Designing a minibinder against a bacterial XRE family regulator

A phenylalanine on one of the target's helices offers an aromatic surface to any approaching binder, with strands and loops making up the rest of the site. The target is a bacterial transcriptional regulator of the XRE family, and the binder is a helical protein of 92 residues. Nothing here is measured; all structures and outcomes are predicted.

Target sequence: MHSIKINLDVVLNKRGMTLNELSEKTGVSIANLSNLKNNRVVSVRFSTLGRICKALECQPADILKYEDD

Starting binder: SEKALIEAFEKLIKRVEKEAPGSEVLKTLKRMKRAVENDDDDDDVEGAEEFFAALARGGGKDFDKDFMKELVSVLARAFAVLLKRFDERDDQ

Computed backbone of the complex, before any changes:
Amino acid sequence: MHSIKINLDVVLNKRGMTLNELSEKTGVSIANLSNLKNNRVVSVRFSTLGRICKALECQPADILKYEDD
Amino acid sequence: SEKALIEAFEKLIKRVEKEAPGSEVLKTLKRMKRAVENDDDDDDVEGAEEFFAALARGGGKDFDKDFMKELVSVLARAFAVLLKRFDERDDQ
Repeated sequence: MHSIKINLDVVLNKRGMTLNELSEKTGVSIANLSNLKNNRVVSVRFSTLGRICKALECQPADILKYEDD
Repeated sequence: SEKALIEAFEKLIKRVEKEAPGSEVLKTLKRMKRAVENDDDDDDVEGAEEFFAALARGGGKDFDKDFMKELVSVLARAFAVLLKRFDERDDQ
């Protein structure tokens, strides 16, 4: 498994926000958000990350974590 | 501070060059360091994509946990700098 993870679920739960709600606030498709959540990222633009972090009121460090599985 | 971040990059790069030369992690580190040093649009986009590609491939399994925590911290700090610059550039 990957040693570096994108923890959207943790921040979404903290904010009480669903993936659908994040999609609506950011304009990022649910498919792209699901790929980030599942570590299937092939291509993510900085503007996309910026909109996500602004909508969740978080920093990149809040969603980029080193975790053992 | 960007100076402290660049120094952190140089330390990581030096170690990775010795332990995993030619690795995708090394390429990502070098690209992101240059993106932090320079205000260059193309490098910013490629750095972000290469960073996530390295994550997806399980890059960095060859290093101990303490090193990997520092690597992620440095990369997250670099993302914060690049995203702030991207936002400022839209303003210009």

Every swap is made in the binder. Each variant is built from and compared with the reference, the best design so far, which at first is the starting binder.

Q: What is the predicted binding consequence of F79K+L82Q?

A: Reduced binding. In the reference, F79 on helix 4 lies against target F46, L49, P60 and L64, and L82 also touches F46. The variant cannot be placed reliably. Charged and polar side chains probably suit this hydrophobic patch poorly, though neither swap is tested alone.

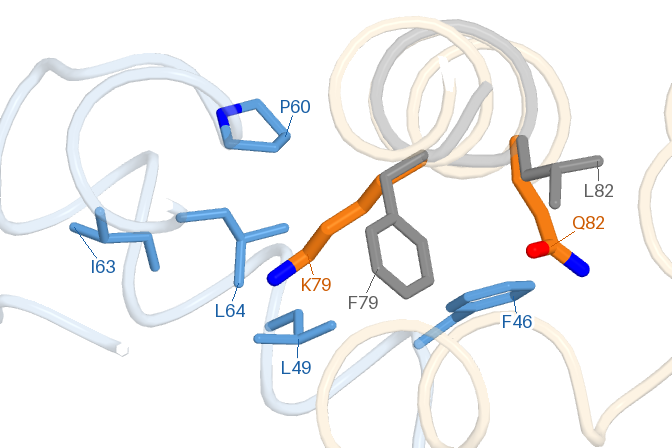
F79K+L82Q laid onto the earlier pose near target F46, L49, P60 and L64, with old side chains gray, new ones orange and target residues blue. These views use one predicted model apiece and draw its polar contacts as dashes; the discussion ignores those that don't recur across predictions.

Q: What is the net effect on binding when the reference is altered to give A53V+A56K+F79L?

A: A predicted net gain. On helix 3, V53 reaches target S43, which alanine does not. Where A56 only grazes target V41, the longer K56 rests on I4 and hydrogen-bonds to its backbone and to N39. L79 keeps target F46 and P60 but gives up L49 and L64. The added reach of helix 3 may explain the gain, but the swaps share the credit. This variant becomes the reference.

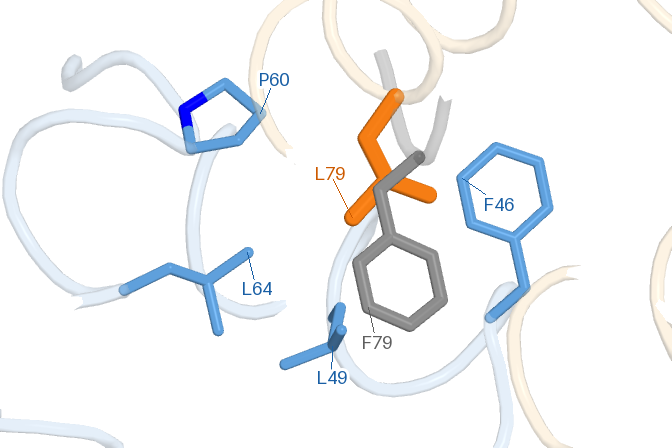
F79L beside target F46, L49, P60 and L64.

Q: Where does E49A+L55A+L79I stand relative to the reference?

A: Behind it in predicted binding. On helix 3, binder E49 lies along target R45, whereas alanine merely brushes S43 and V44. L55A gives up contact with target I4, while I79 still meets F46 and P60. The shortened side chains are plausible causes.

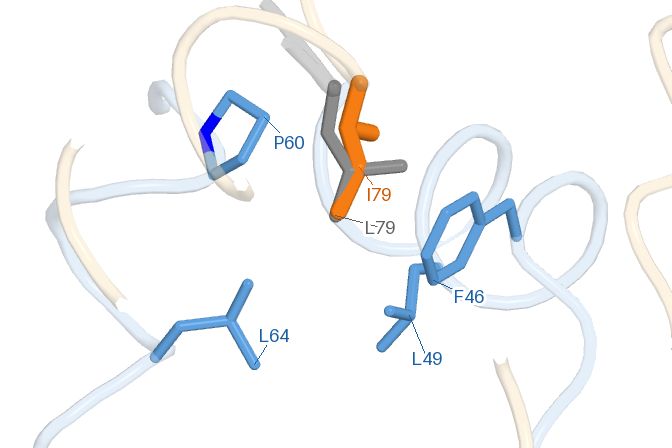
L79I beside target F46, L49, P60 and L64.

Q: Is A80H+L83Q favourable or unfavourable for binding?

A: Unfavourable, as modelled. Binder A80 sits against target P60, and L83 covers F46, G50, C53 and P60. No dependable pose emerges for the variant. Histidine may crowd the proline, and glutamine brings a polar amide to a largely nonpolar surface.

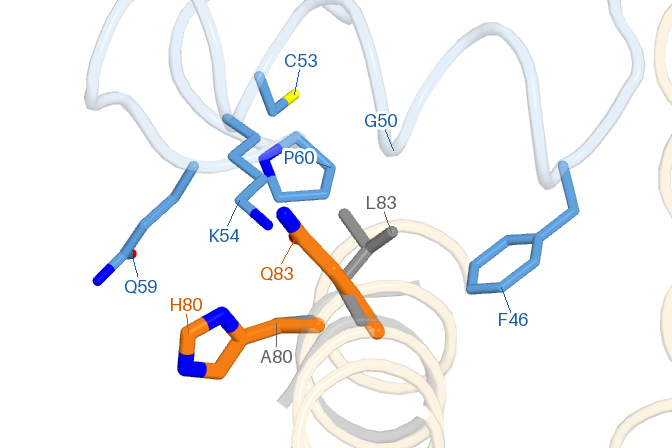
A80H+L83Q near target F46, G50, C53 and P60.

Q: True or false: K65E would boost the binder's affinity.

A: False; predicted affinity stays about level. Binder K65, on helix 4, touches target Y66 and forms a salt bridge with D68. Glutamate keeps only Y66, which suggests that the bridge contributes little. The reference keeps its lysine.

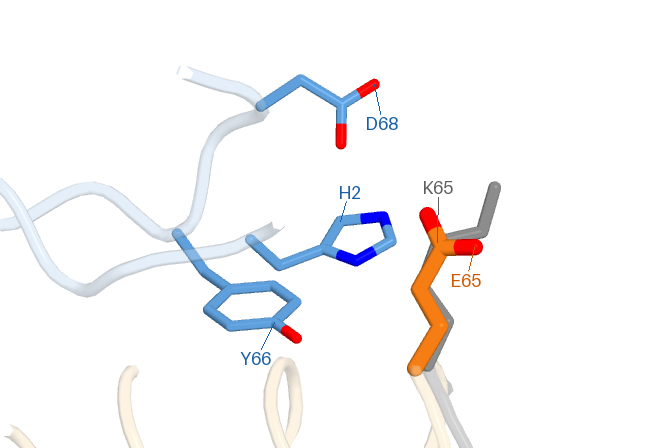
K65E beside target H2, Y66 and D68.

Q: Is E49D+K65M+L83Q an improvement over the reference?

A: No, it's a predicted step backward. The swaps shorten the side chain facing target R45, remove the charge paired with D68 and again put glutamine by F46. The pose is too uncertain for new contacts to be read. L83Q is a suspect, being common to two weaker variants, but is never isolated.

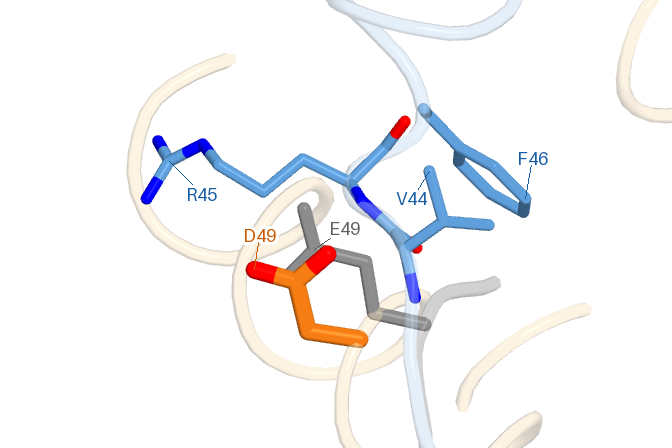
E49D beside target V44, R45 and F46.

Q: Summarise the binding consequence of E49I+V53M+L79V.

A: Reduced binding is predicted. The original residues touch target R45, S43 and the F46/P60 pair, respectively, and the variant finds no trustworthy placement. Losing the acid beside an arginine, adding length at 53 or shrinking 79 could each contribute.

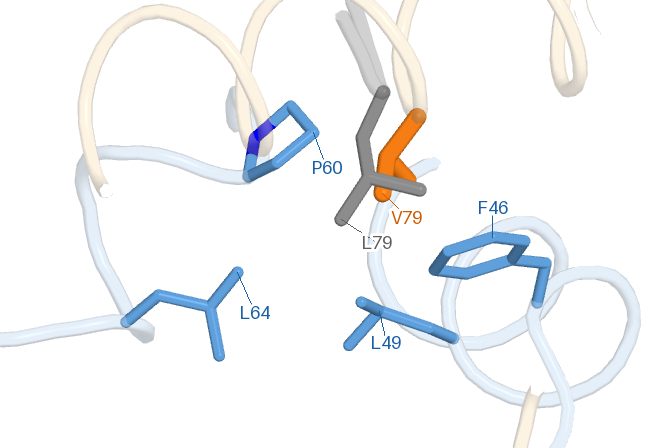
L79V beside target F46, L49, P60 and L64.

Q: What net effect does V53L have on binding?

A: A computed net loss. Binder V53 touches target S43, whereas L53 meets V42 and makes a backbone hydrogen bond with it. Leucine may fit this target loop less well than the compact valine; a new hydrogen bond does not guarantee a gain.

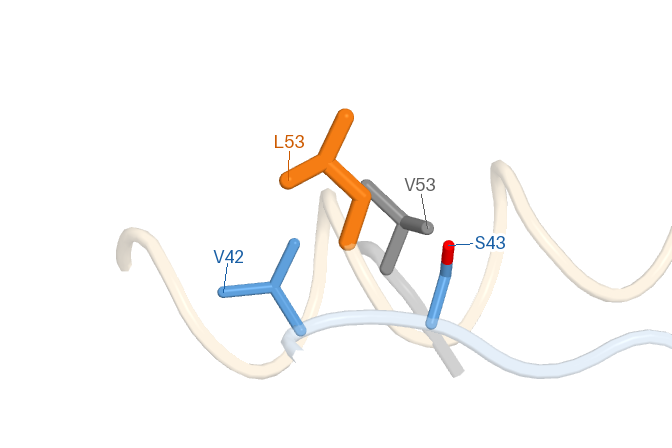
V53L beside target V42 and S43.

Q: Does A76R put the binder ahead of, behind or level with the reference?

A: Behind, in predicted binding. A76, on helix 4, nestles against target P60 and A61. Arginine keeps A61 and hydrogen-bonds to the backbone of target L64, but brings its positive charge near the target's K65. The pose shifts, and binder F52 loses target I6. Bulk and repulsion probably outweigh the new bond.

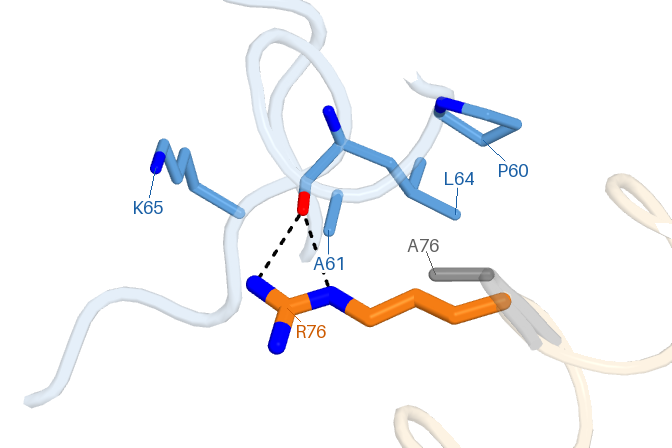
A76R beside target P60, A61, L64 and K65.

Q: State whether M68G is favourable or unfavourable for binding.

A: Favourable, by a large predicted margin. M68, on helix 4, leans on target Y66, which glycine scarcely reaches, and binder K65 gains contact with target H2. Removing the side chain may let this region settle better, though the contacts hardly explain so large a gain. This variant becomes the reference.

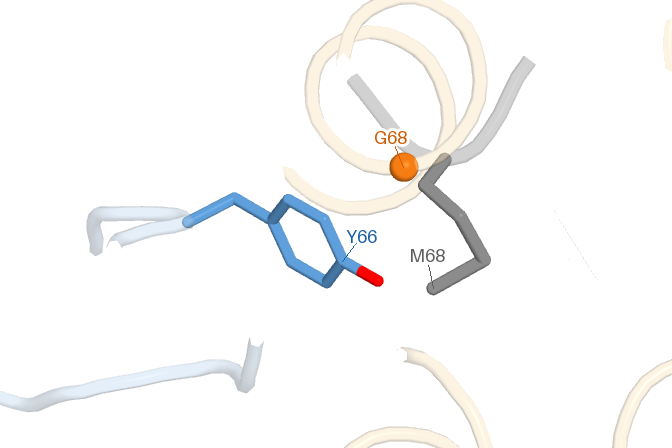
M68G beside target Y66.

Q: True or false: V53I+R57W+L83Y would raise affinity.

A: False; modelled affinity is about unchanged. The pose shifts, and position 53 trades target V42 and S43 for F46 and a backbone bond with V44. Position 57, on helix 3, leaves V42 for H2, I4 and Y66, also bonding to the H2 backbone. Y83 adds target L49 and P60 and hydrogen-bonds to the backbones of F46 and G50. Binder V45 and E49 lose contacts, so gains and losses may cancel. The reference stays.

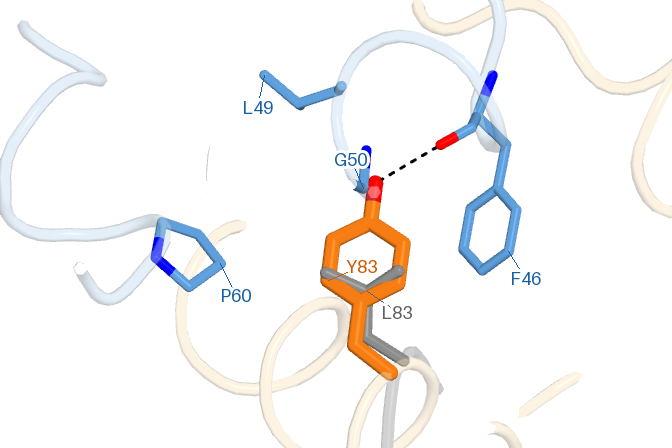
L83Y beside target F46, L49, G50 and P60.

Q: Does G60A improve on the reference?

A: No, it's a step backward in predicted binding. Binder G60, in the loop between helices 3 and 4, hydrogen-bonds through its backbone to target Y66. Alanine loses this bond, and binder V53 loses target V42. The loop may need a backbone shape that glycine adopts more easily.

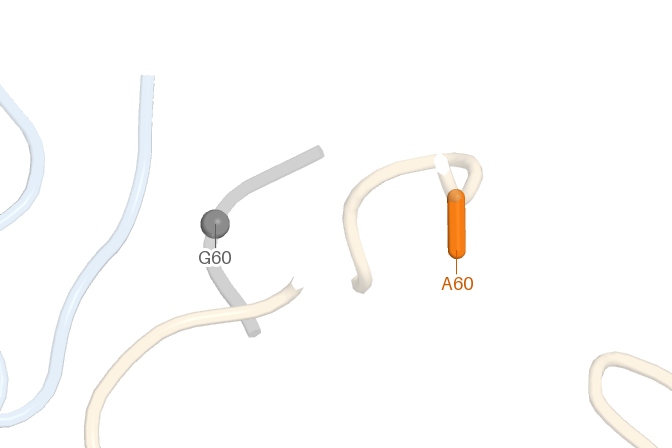
G60A with the old binder laid onto the new pose, where no target residue is close enough to be drawn.

Q: What is the binding consequence of R57L+G59A+L82V?

A: Greatly reduced binding is predicted. L57 leaves target V42 for H2, S3, I4 and Y66, the loop residue A59 only skims H2, and V82 keeps F46. The pose shifts: binder E50 gains a salt bridge with target R45, but binder V45 and E49 lose their hold around F46. The level R57W variant shows similar losses, so they do not explain the size of this drop.

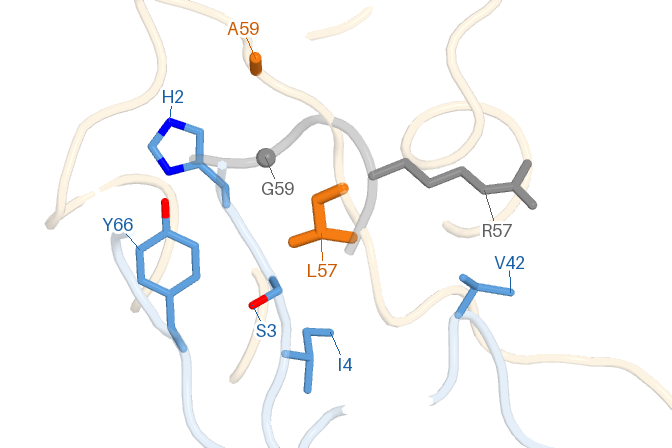
R57L+G59A near target H2, S3, I4, V42 and Y66.

Q: What is the net effect on binding of R31K+L83I?

A: A net gain, as computed. Position 31, on helix 2, makes no lasting target contact with either side chain, and I83 touches target F46 and G50 just as leucine does. Isoleucine may fit more snugly, but the contacts do not reveal which swap helps. This variant becomes the reference.

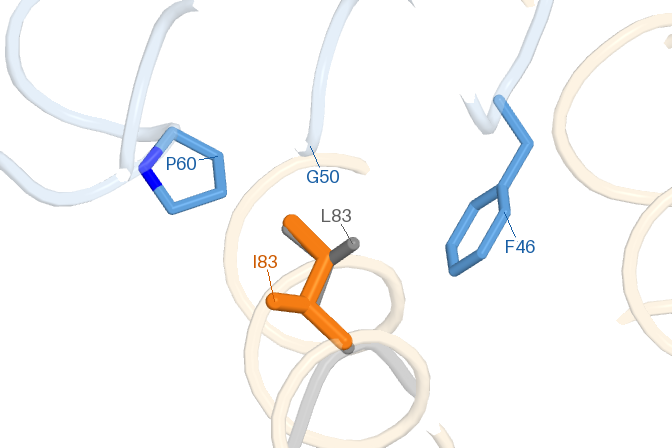
L83I beside target F46, G50 and P60.

Q: Where does T28Q+A48G+K61N stand against the reference?

A: Far behind in predicted binding. Positions 28 (helix 2) and 48 (helix 3) have no stable target contact before or after, while K61N costs the loop its contact with target M1. Binder L79 gains target L49, but E49 loses F46 and L75 loses L64. Glycine may loosen helix 3, although no single swap can be blamed.

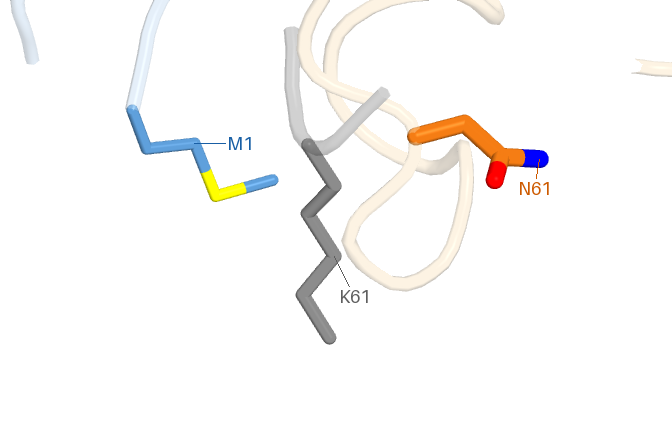
K61N beside target M1.

Q: Is R57A favourable or unfavourable for binding?

A: Strongly unfavourable, as predicted. Binder R57 rests on target V42, which alanine does not reach, and the pose shifts. Binder L79 gains target L49, but E49 loses its hydrogen bond to the F46 backbone and K56 lets go of I4. Arginine seems to help hold helix 3 in place. Size may matter more than charge, since the tryptophan variant holds level, albeit with other swaps.

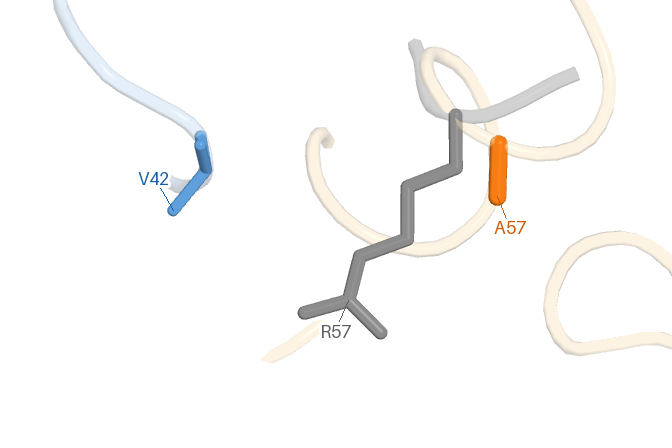
R57A beside target V42.

The best design overall carries R31K+A53V+A56K+M68G+F79L+L83I. It is predicted to bind far better than the start, with a confidently modelled interface.

Final binder: SEKALIEAFEKLIKRVEKEAPGSEVLKTLKKMKRAVENDDDDDDVEGAEEFFVALKRGGGKDFDKDFGKELVSVLARALAVLIKRFDERDDQ

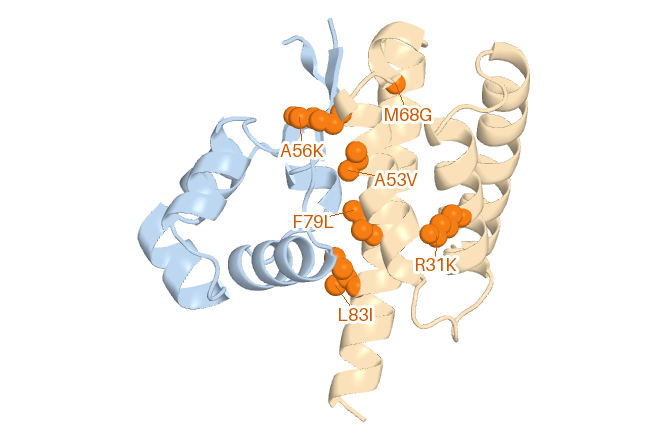
The whole final complex, with the target pale blue, the binder pale orange and side chains that differ from the start as orange spheres.

The predictions favour a hydrophobic cover for target F46, supplied by binder V45, L79, L82, I83 and F86, with small alanines at 76 and 80 against target P60. Along the target's strands, binder F52, L55, V72 and L75 provide nonpolar contact with I4 or L64. Helix 3 does best with E49 beside target R45, a compact valine at 53, a lysine at 56 reaching I4 and N39, and a long arginine at 57 against V42. Near target Y66, glycine is favoured at both 60 and 68, while the salt bridge to target D68 looks dispensable.

The predictions disfavour a bulky cation at 76, leucine at 53 and alanine at 57 or 60, each tested alone. On the less certain evidence of combined swaps, they also argue against lysine or glutamine facing F46, histidine at 80 and trimming the side chains at 49 and 55.